Designing a nanobody against a bacterial acyl carrier protein

Target, a bacterial acyl carrier protein: MESIIRDRIEETFLNELPVESLRQLAIDLNEEGIGKDTILKEFHEFDAFLIKEWRDIEVDILEDVIDMMTGYYVGRNLELK

Starting nanobody, numbered sequentially and not by an antibody scheme: QVQLVESGGGLVQAGGSLRLSCAASGRDFRILDMAWFRRAPGKEREFVAAIEFSTDDTYYTDSVKGRFTISRDHAKNTVSLQMNSLRPEDTAVYYCAAAAYDFGRGRVTISWGQGTRVTVSA

In silico complex, binder last:
């Protein structure tokens, strides 16, 4: 589970629109039956990993989507269950 | 928020030395790691050196190992980069970075300085 989600996040960073791709991944995971709290936990854990790797560009992308998931991105917030 | 200010850059002849410094300031943070990156003209920013504040463990990119030394001031949130045996290919803007726990946001964030220019002439 964790390894599969990490691999899917990594794939979004290769996209020409990585914020949109990662936002769509959060939707896709939720539609696959993974709850909001679990997705958020996995995203936070991956954020910590990216910080330790000094991957600042990917940190910015991931934190934008986390903000969308937690209600802190006006106009782009996600409602997951 | 953590603000980072670099100093110590300049023009130096090949074989010379420079010492860069970076001071972290702000409110409600705890530094976990600090690092130096550099960007040469026309190139991407690259990792140079890092130090973990909890352990004083240091890490270097291969091209600077044995020539550069990262250190920190245990009484302050300050990191230094001693650069010896400088080469023209070390010419770059050097950026300080910090990974810090931001108590206001409740998470670890990465902050960057404005950069200090180092020019190594042949």

All structures and binding outcomes here come from computation, and none has been measured.

Round 1. Is the M34Y/R107H variant worse at binding than the starting nanobody, our reference? Result: Yes, it is predicted to be far worse. In the reference, binder Met34 in CDR1 only grazes target Trp54, and binder Arg107 in CDR3 brushes target His44, Glu63, Ile66 and Asp67. The variant cannot be placed reliably, so its contacts are unknown. Tyrosine may be too bulky, or histidine may give up useful charge near the target's acids.

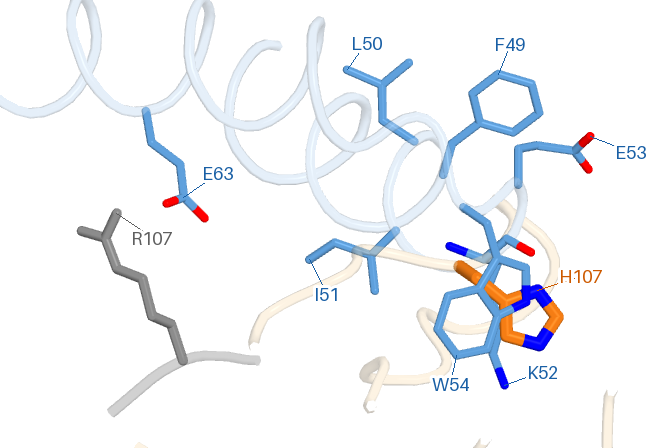
R107H overlaid on the reference pose near target Ile51, Trp54 and Glu63, with the old side chain in gray, the new one in orange and target residues in blue. Only one of the repeated predictions is pictured each time, with dashes for its possible hydrogen bonds; the discussion ignores those that don't recur across predictions.

Round 2. Is binding preserved, improved or reduced following A35L/R107Y? Result: Greatly reduced, in the prediction. Binder Ala35 in CDR1 rests against target Trp54 in the reference, whereas the variant finds no dependable position. Leucine may crowd the tryptophan ring where a methyl group fits, but the binder also loses the charge of Arg107, so the blame cannot be assigned.

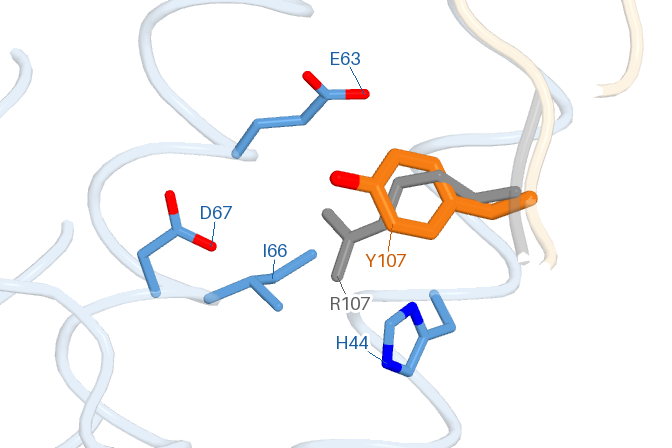
R107Y overlaid on the reference pose, with target His44, Glu63, Ile66 and Asp67.

Round 3. Assuming M34V/I110H were built, would it beat the reference? Result: Probably not; it is predicted to fall far short. Binder Ile110 in CDR3 lies against target Trp54 and Asp56, while binder Met34 hardly reaches the ring. The variant's placement is uncertain. A polar histidine plausibly covers tryptophan less well than isoleucine does, and valine could disturb the nanobody's own packing.

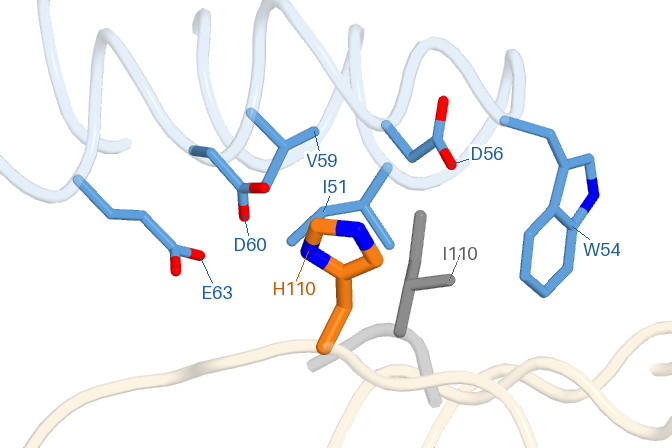
I110H, with target Ile51, Trp54, Asp56 and Val59.

Round 4. Should A97I/R107N be considered a gain-of-binding variant? Result: No, its computed binding drops steeply. Binder Ala97 in CDR3 is another small residue touching target Trp54, and a branched isoleucine may take up room the ring needs. Asparagine is also shorter than binder Arg107 and uncharged. No trustworthy complex emerges to tell these explanations apart.

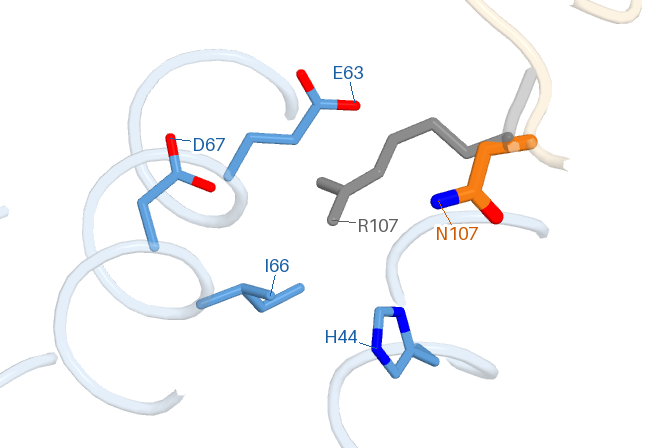
R107N superimposed on the reference pose, beside target His44, Glu63, Ile66 and Asp67.

Round 5. Does E52D/A99F leave binding unchanged? Result: No, modelled binding goes down sharply. In the reference, binder Glu52 in CDR2 just reaches target Lys52, and binder Ala99 in CDR3 sits against target Trp54. The new contacts cannot be established. Aspartate keeps the charge but shortens the reach, while phenylalanine may compete with the target's tryptophan for space.

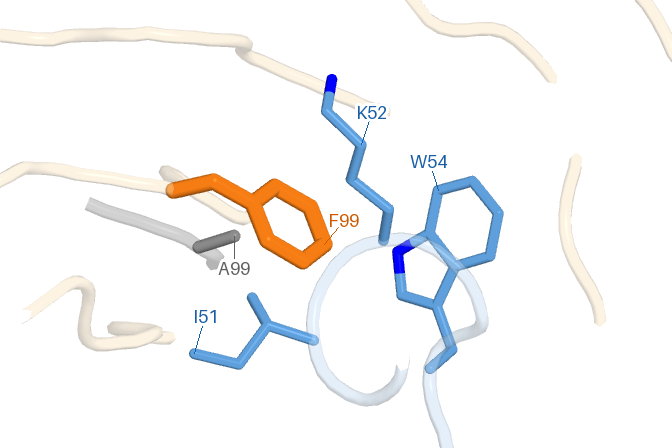
A99F, with target Ile51, Lys52 and Trp54.

Round 6. Frankly, is A35S/I110M bad news for binding? Result: Yes, predicted binding suffers badly. Binder Ala35 and Ile110 both meet target Trp54 in the reference, and the variant has no convincing fit. These changes look mild, yet serine brings a hydroxyl to a largely nonpolar contact, and methionine trades a branched shape for a flexible one. Either could loosen the fit.

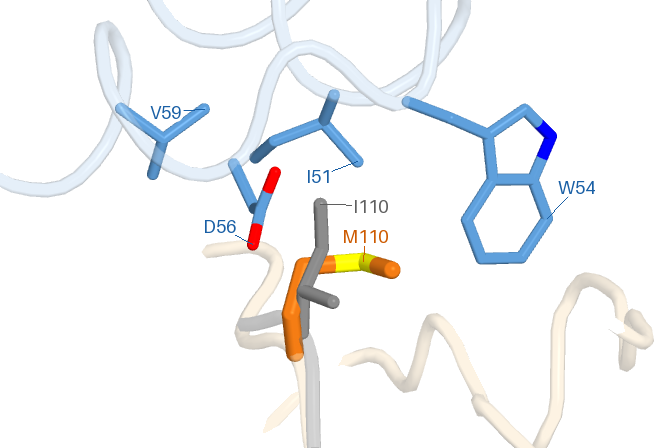
I110M overlaid on the reference pose, with target Ile51, Trp54, Asp56 and Val59.

Round 7. Is the V108I/T109S variant worse at binding than the reference? Result: No, it is predicted to be better, and it becomes the reference. In CDR3, binder Ile108 leans on target Ile51, as valine did. Neither threonine nor serine at binder position 109 holds a lasting target contact. Isoleucine's extra carbon may fill out the hydrophobic contact, although serine could help by altering the loop, so the credit belongs to the pair.

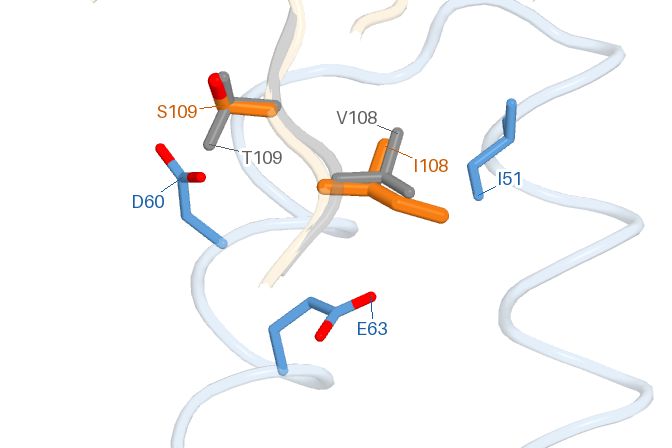
V108I/T109S, with the previous binder overlaid on the new pose beside target Ile51, Asp60 and Glu63.

Round 8. Is binding preserved, improved or reduced following D33A/R107A? Result: Reduced, according to the model. Binder Asp33 in CDR1 forms a salt bridge with target Lys52 and touches Trp54. In the new reference, binder Arg107 is well engaged: it bridges to target Asp64 and Asp67, lies along Glu63 and hydrogen-bonds to the Asp60 backbone. The variant has no reliable placement, probably because alanines cannot supply these charge pairs.

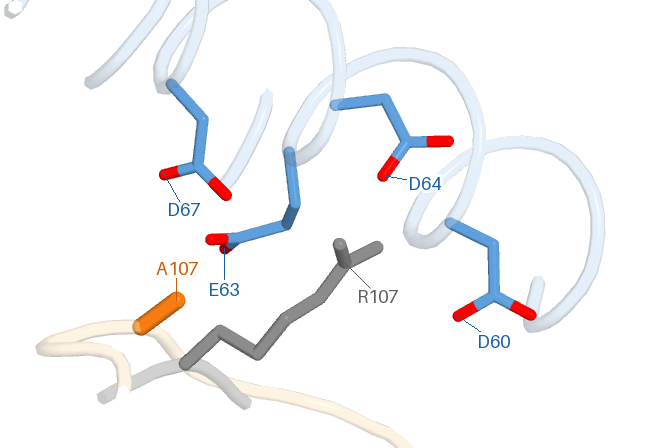
R107A, with target Asp60, Glu63, Asp64 and Asp67.

Round 9. If A99L/R107N were built, would it outdo the reference? Result: Probably not; it is expected to bind far less well. The reference sets binder Ala99 against target Trp54 and binder Arg107 among the target's acids, but the model cannot settle on a position for the variant. Leucine may crowd the ring, and asparagine, though able to hydrogen-bond, cannot form salt bridges.

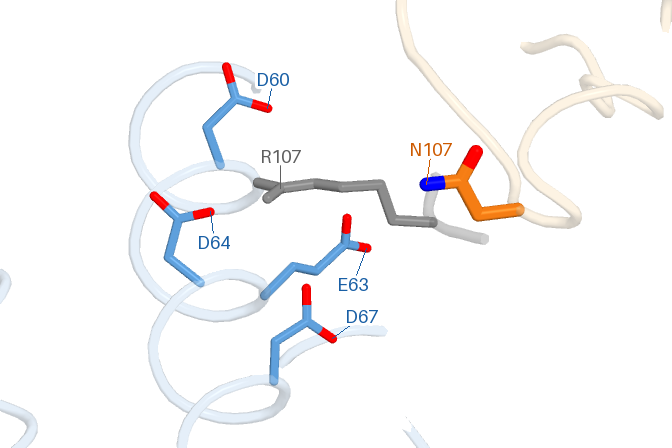
R107N, with target Asp60, Glu63, Asp64 and Asp67.

Round 10. Does D33I/A97L count as a gain-of-binding variant? Result: No, it shows a large predicted loss. Binder Asp33 and Ala97 both border target Trp54, and where their replacements would lie is unclear. Isoleucine cannot keep the salt bridge to target Lys52, and leucine may overfill the alanine's space. Extra hydrophobic surface is of little use unless it fits.

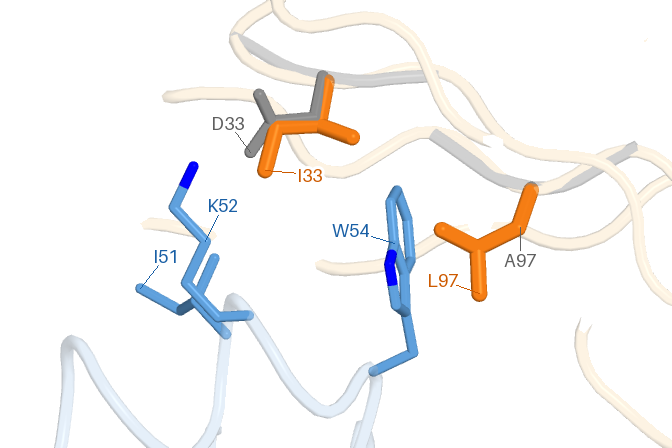
D33I/A97L superimposed on the reference pose, with target Ile51, Lys52 and Trp54.

Round 11. Does M34I/A98L leave binding unchanged? Result: No, computed binding falls a long way. Binder Met34 and Ala98, the latter in CDR3, make only glancing contact with target Trp54, and the variant yields no credible complex. Such light contacts do not explain the loss. One possibility is that these residues support the nanobody's fold, holding their neighbours around the ring.

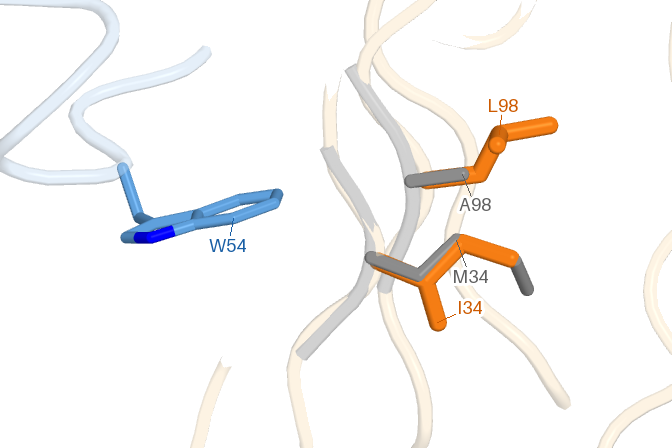
M34I/A98L overlaid on the reference pose, with target Trp54.

Round 12. Plainly put, is R107E/I110W bad news for binding? Result: Yes, binding is predicted to suffer severely. Binder Arg107 pairs with target Asp64 and Asp67, which would be expected to repel a glutamate. Tryptophan is also much larger than binder Ile110 and may not fit against target Trp54 and Asp56. Both ideas are inferences, since the variant's position is unresolved.

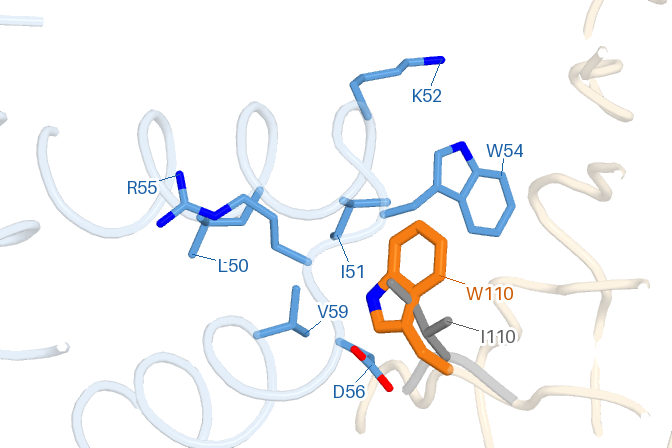
I110W overlaid on the reference pose, near target Ile51, Trp54, Arg55 and Asp56.

Round 13. Is the S54D/Y101R variant worse at binding than the reference? Result: No, it is predicted to be far better, and it becomes the reference, with V108I/T109S retained. Neither binder position 54 in CDR2 nor 101 in CDR3 has a persistent target contact, before or after. The new contacts appear elsewhere: binder Arg105 now rests on target Tyr72, and the backbone of binder Ile108 hydrogen-bonds to target Glu63. This suggests an indirect effect, perhaps on the shape of CDR3 or through longer-range electrostatics, and either change or both could be responsible.

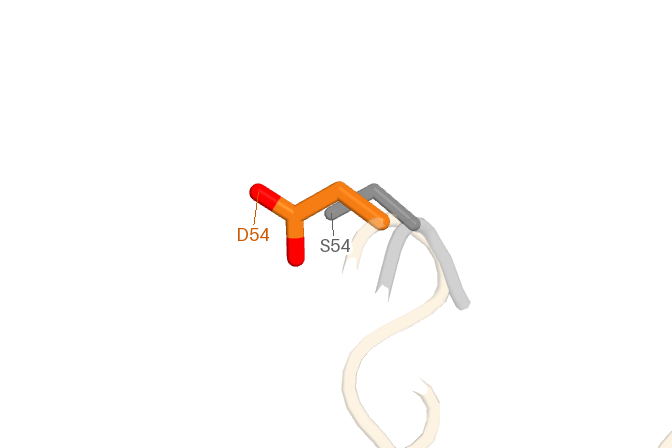
S54D on the binder, with no target residue near enough to be drawn.

Round 14. Is binding preserved, improved or reduced following A35F/A97V? Result: Heavily reduced, by prediction. Binder Ala35 and Ala97 each offer a methyl group to target Trp54, and this variant enlarges both at once. It cannot be positioned with any certainty. A reasonable reading is that the added bulk closes the hollow in which the ring sits.

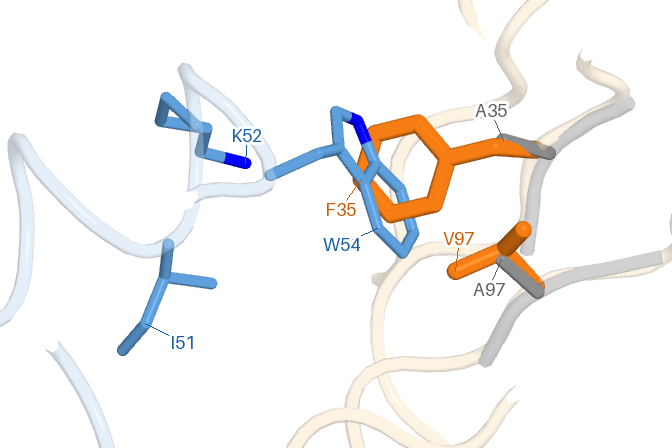
A35F/A97V superimposed on the reference pose, with target Ile51, Lys52 and Trp54.

Round 15. Supposing A97Y/R105Y were built, would it beat the reference? Result: Probably not; the model puts it far behind. Binder Arg105 in CDR3 forms salt bridges with target Glu63 and Asp67, hydrogen-bonds to the Glu63 backbone, and lies against Ile66 and Tyr72. Tyrosine could offer packing there but no positive charge, and a second tyrosine replacing binder Ala97 may obstruct target Trp54. No dependable arrangement is found for the variant.

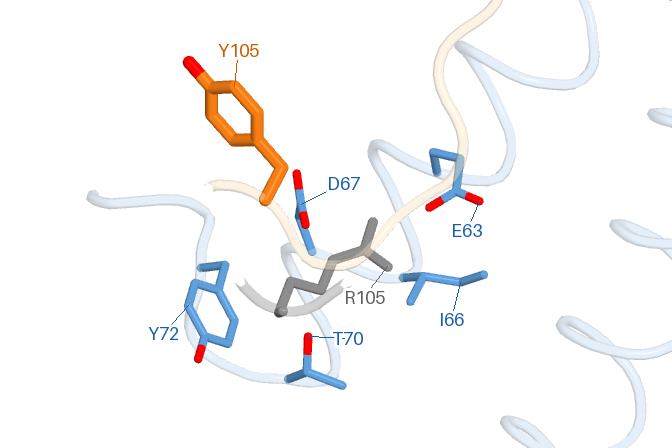
R105Y overlaid on the reference pose, with target Glu63, Ile66, Asp67 and Tyr72.

Round 16. Should A97V/I110M be considered a gain-of-binding variant? Result: No, predicted binding is much weaker. Binder Ala97 and Ile110 flank target Trp54 in the reference, and the variant's contacts remain undetermined. Each change has appeared before with a different partner, also with a large loss. That fits a site sensitive to shape, though it isolates neither change.

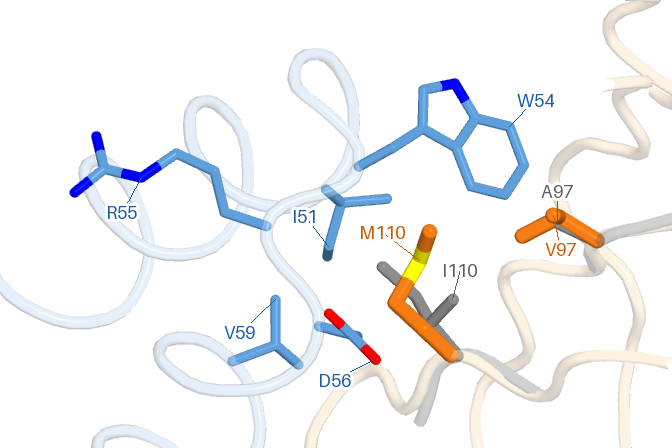
A97V/I110M overlaid on the reference pose, with target Ile51, Trp54 and Asp56.

Round 17. Does A35M/I110L leave binding unchanged? Result: No, modelled binding goes far down. Methionine is much longer than binder Ala35 and may intrude on target Trp54. Leucine matches binder Ile110 in size but branches differently, which could alter the fit against target Trp54 and Asp56. With no secure placement for the pair, we cannot say whether leucine alone would be tolerated.

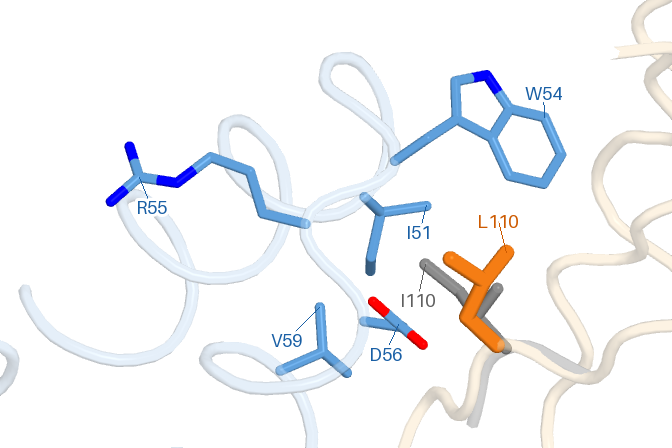
I110L superimposed on the reference pose, with target Ile51, Trp54, Asp56 and Val59.

Round 18. Honestly, is A97M/I108H bad news for binding? Result: Yes, computed binding suffers greatly. Binder Ile108 meets target Ile51 with its side chain and target Glu63 with its backbone. Histidine could in principle keep the backbone bond, but is probably a poorer hydrophobic partner. Methionine in place of binder Ala97 again adds bulk beside target Trp54. The model offers no firm picture of the new contacts.

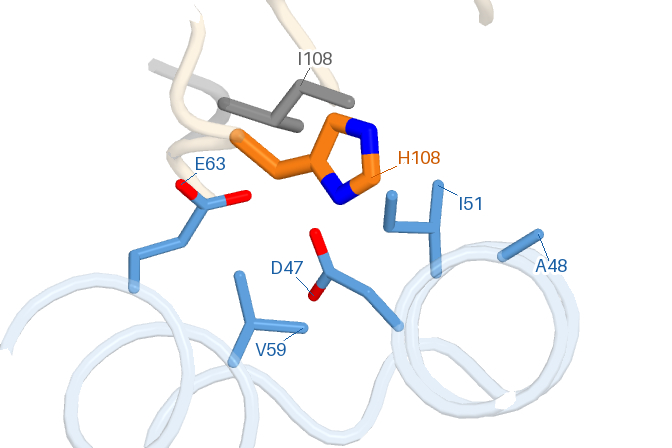
I108H overlaid on the reference pose, with target Asp47, Ile51, Val59 and Glu63.

Round 19. Is the A35K/R107K variant worse at binding than the reference? Result: Yes, it is predicted to be far worse. Binder Arg107 now bridges to target Asp60, Asp64 and Asp67 while lying along Glu63. Lysine keeps the charge but lacks the broad guanidinium group that suits several partners. Replacing binder Ala35 with lysine also puts a long, charged chain where a methyl meets target Trp54. Either could explain why the variant has no reliable fit.

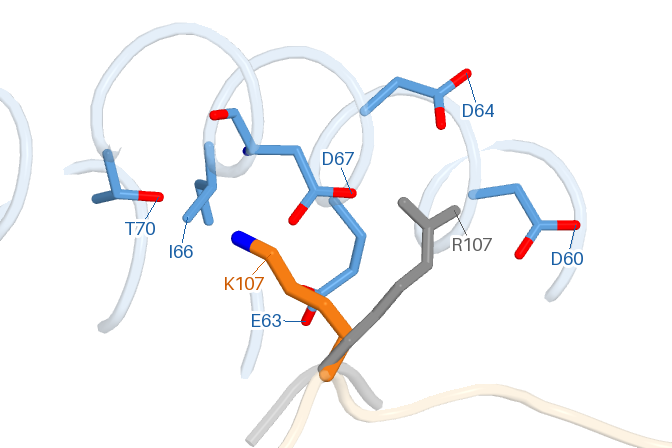
R107K overlaid on the reference pose, with target Asp60, Glu63, Asp64 and Asp67.

The best design overall is the reference from round 13. It carries S54D/Y101R/V108I/T109S, has a confidently modelled interface, and is predicted to bind far better than the starting nanobody.

Final sequence: QVQLVESGGGLVQAGGSLRLSCAASGRDFRILDMAWFRRAPGKEREFVAAIEFDTDDTYYTDSVKGRFTISRDHAKNTVSLQMNSLRPEDTAVYYCAAAARDFGRGRISISWGQGTRVTVSA

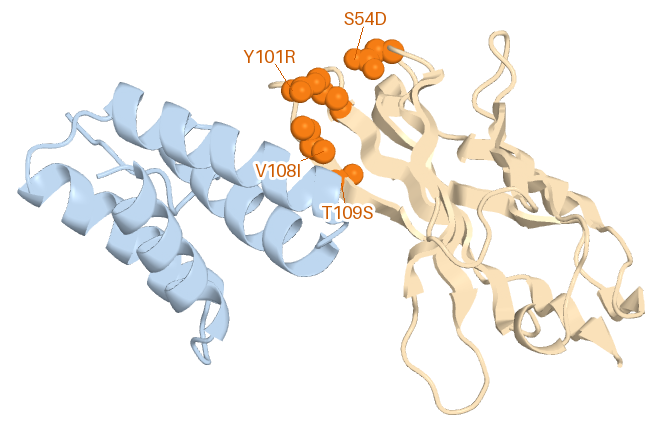
The whole final complex, with the target in pale blue, the binder in pale orange and the S54D/Y101R/V108I/T109S side chains as orange spheres.

So what does this target want from a binder? The predictions favor, first, a close-fitting pocket for target Trp54. The binder lines it with small residues at Ala35, Ala97 and Ala99, an aromatic at framework Phe37, and a branched hydrophobic side chain at Ile110. Nearby, hydrophobic binder Ile108 covers target Ile51, and the binder's framework Trp112 touches and hydrogen-bonds to target Asp56.

Second, they favor matched charges. In the final model, acidic binder Asp33 and Glu52 both pair with target Lys52. Binder Arg105 and Arg107 between them engage the target's acidic helix face of Asp60, Glu63, Asp64 and Asp67, and the former also lies against target Ile66 and Tyr72. Binder Asp54 and Arg101 are favored as a pair despite making no steady contact, so positions outside the interface deserve attention too.

The predictions argue against enlarging the binder's three pocket alanines, reshaping its Ile110, replacing its Asp33 or either contacting arginine, putting histidine at its position 108, or disturbing its Met34 and Ala98. Because every change was tested with a partner, these cautions are firmest where losses recur, at binder positions 35, 97, 107 and 110.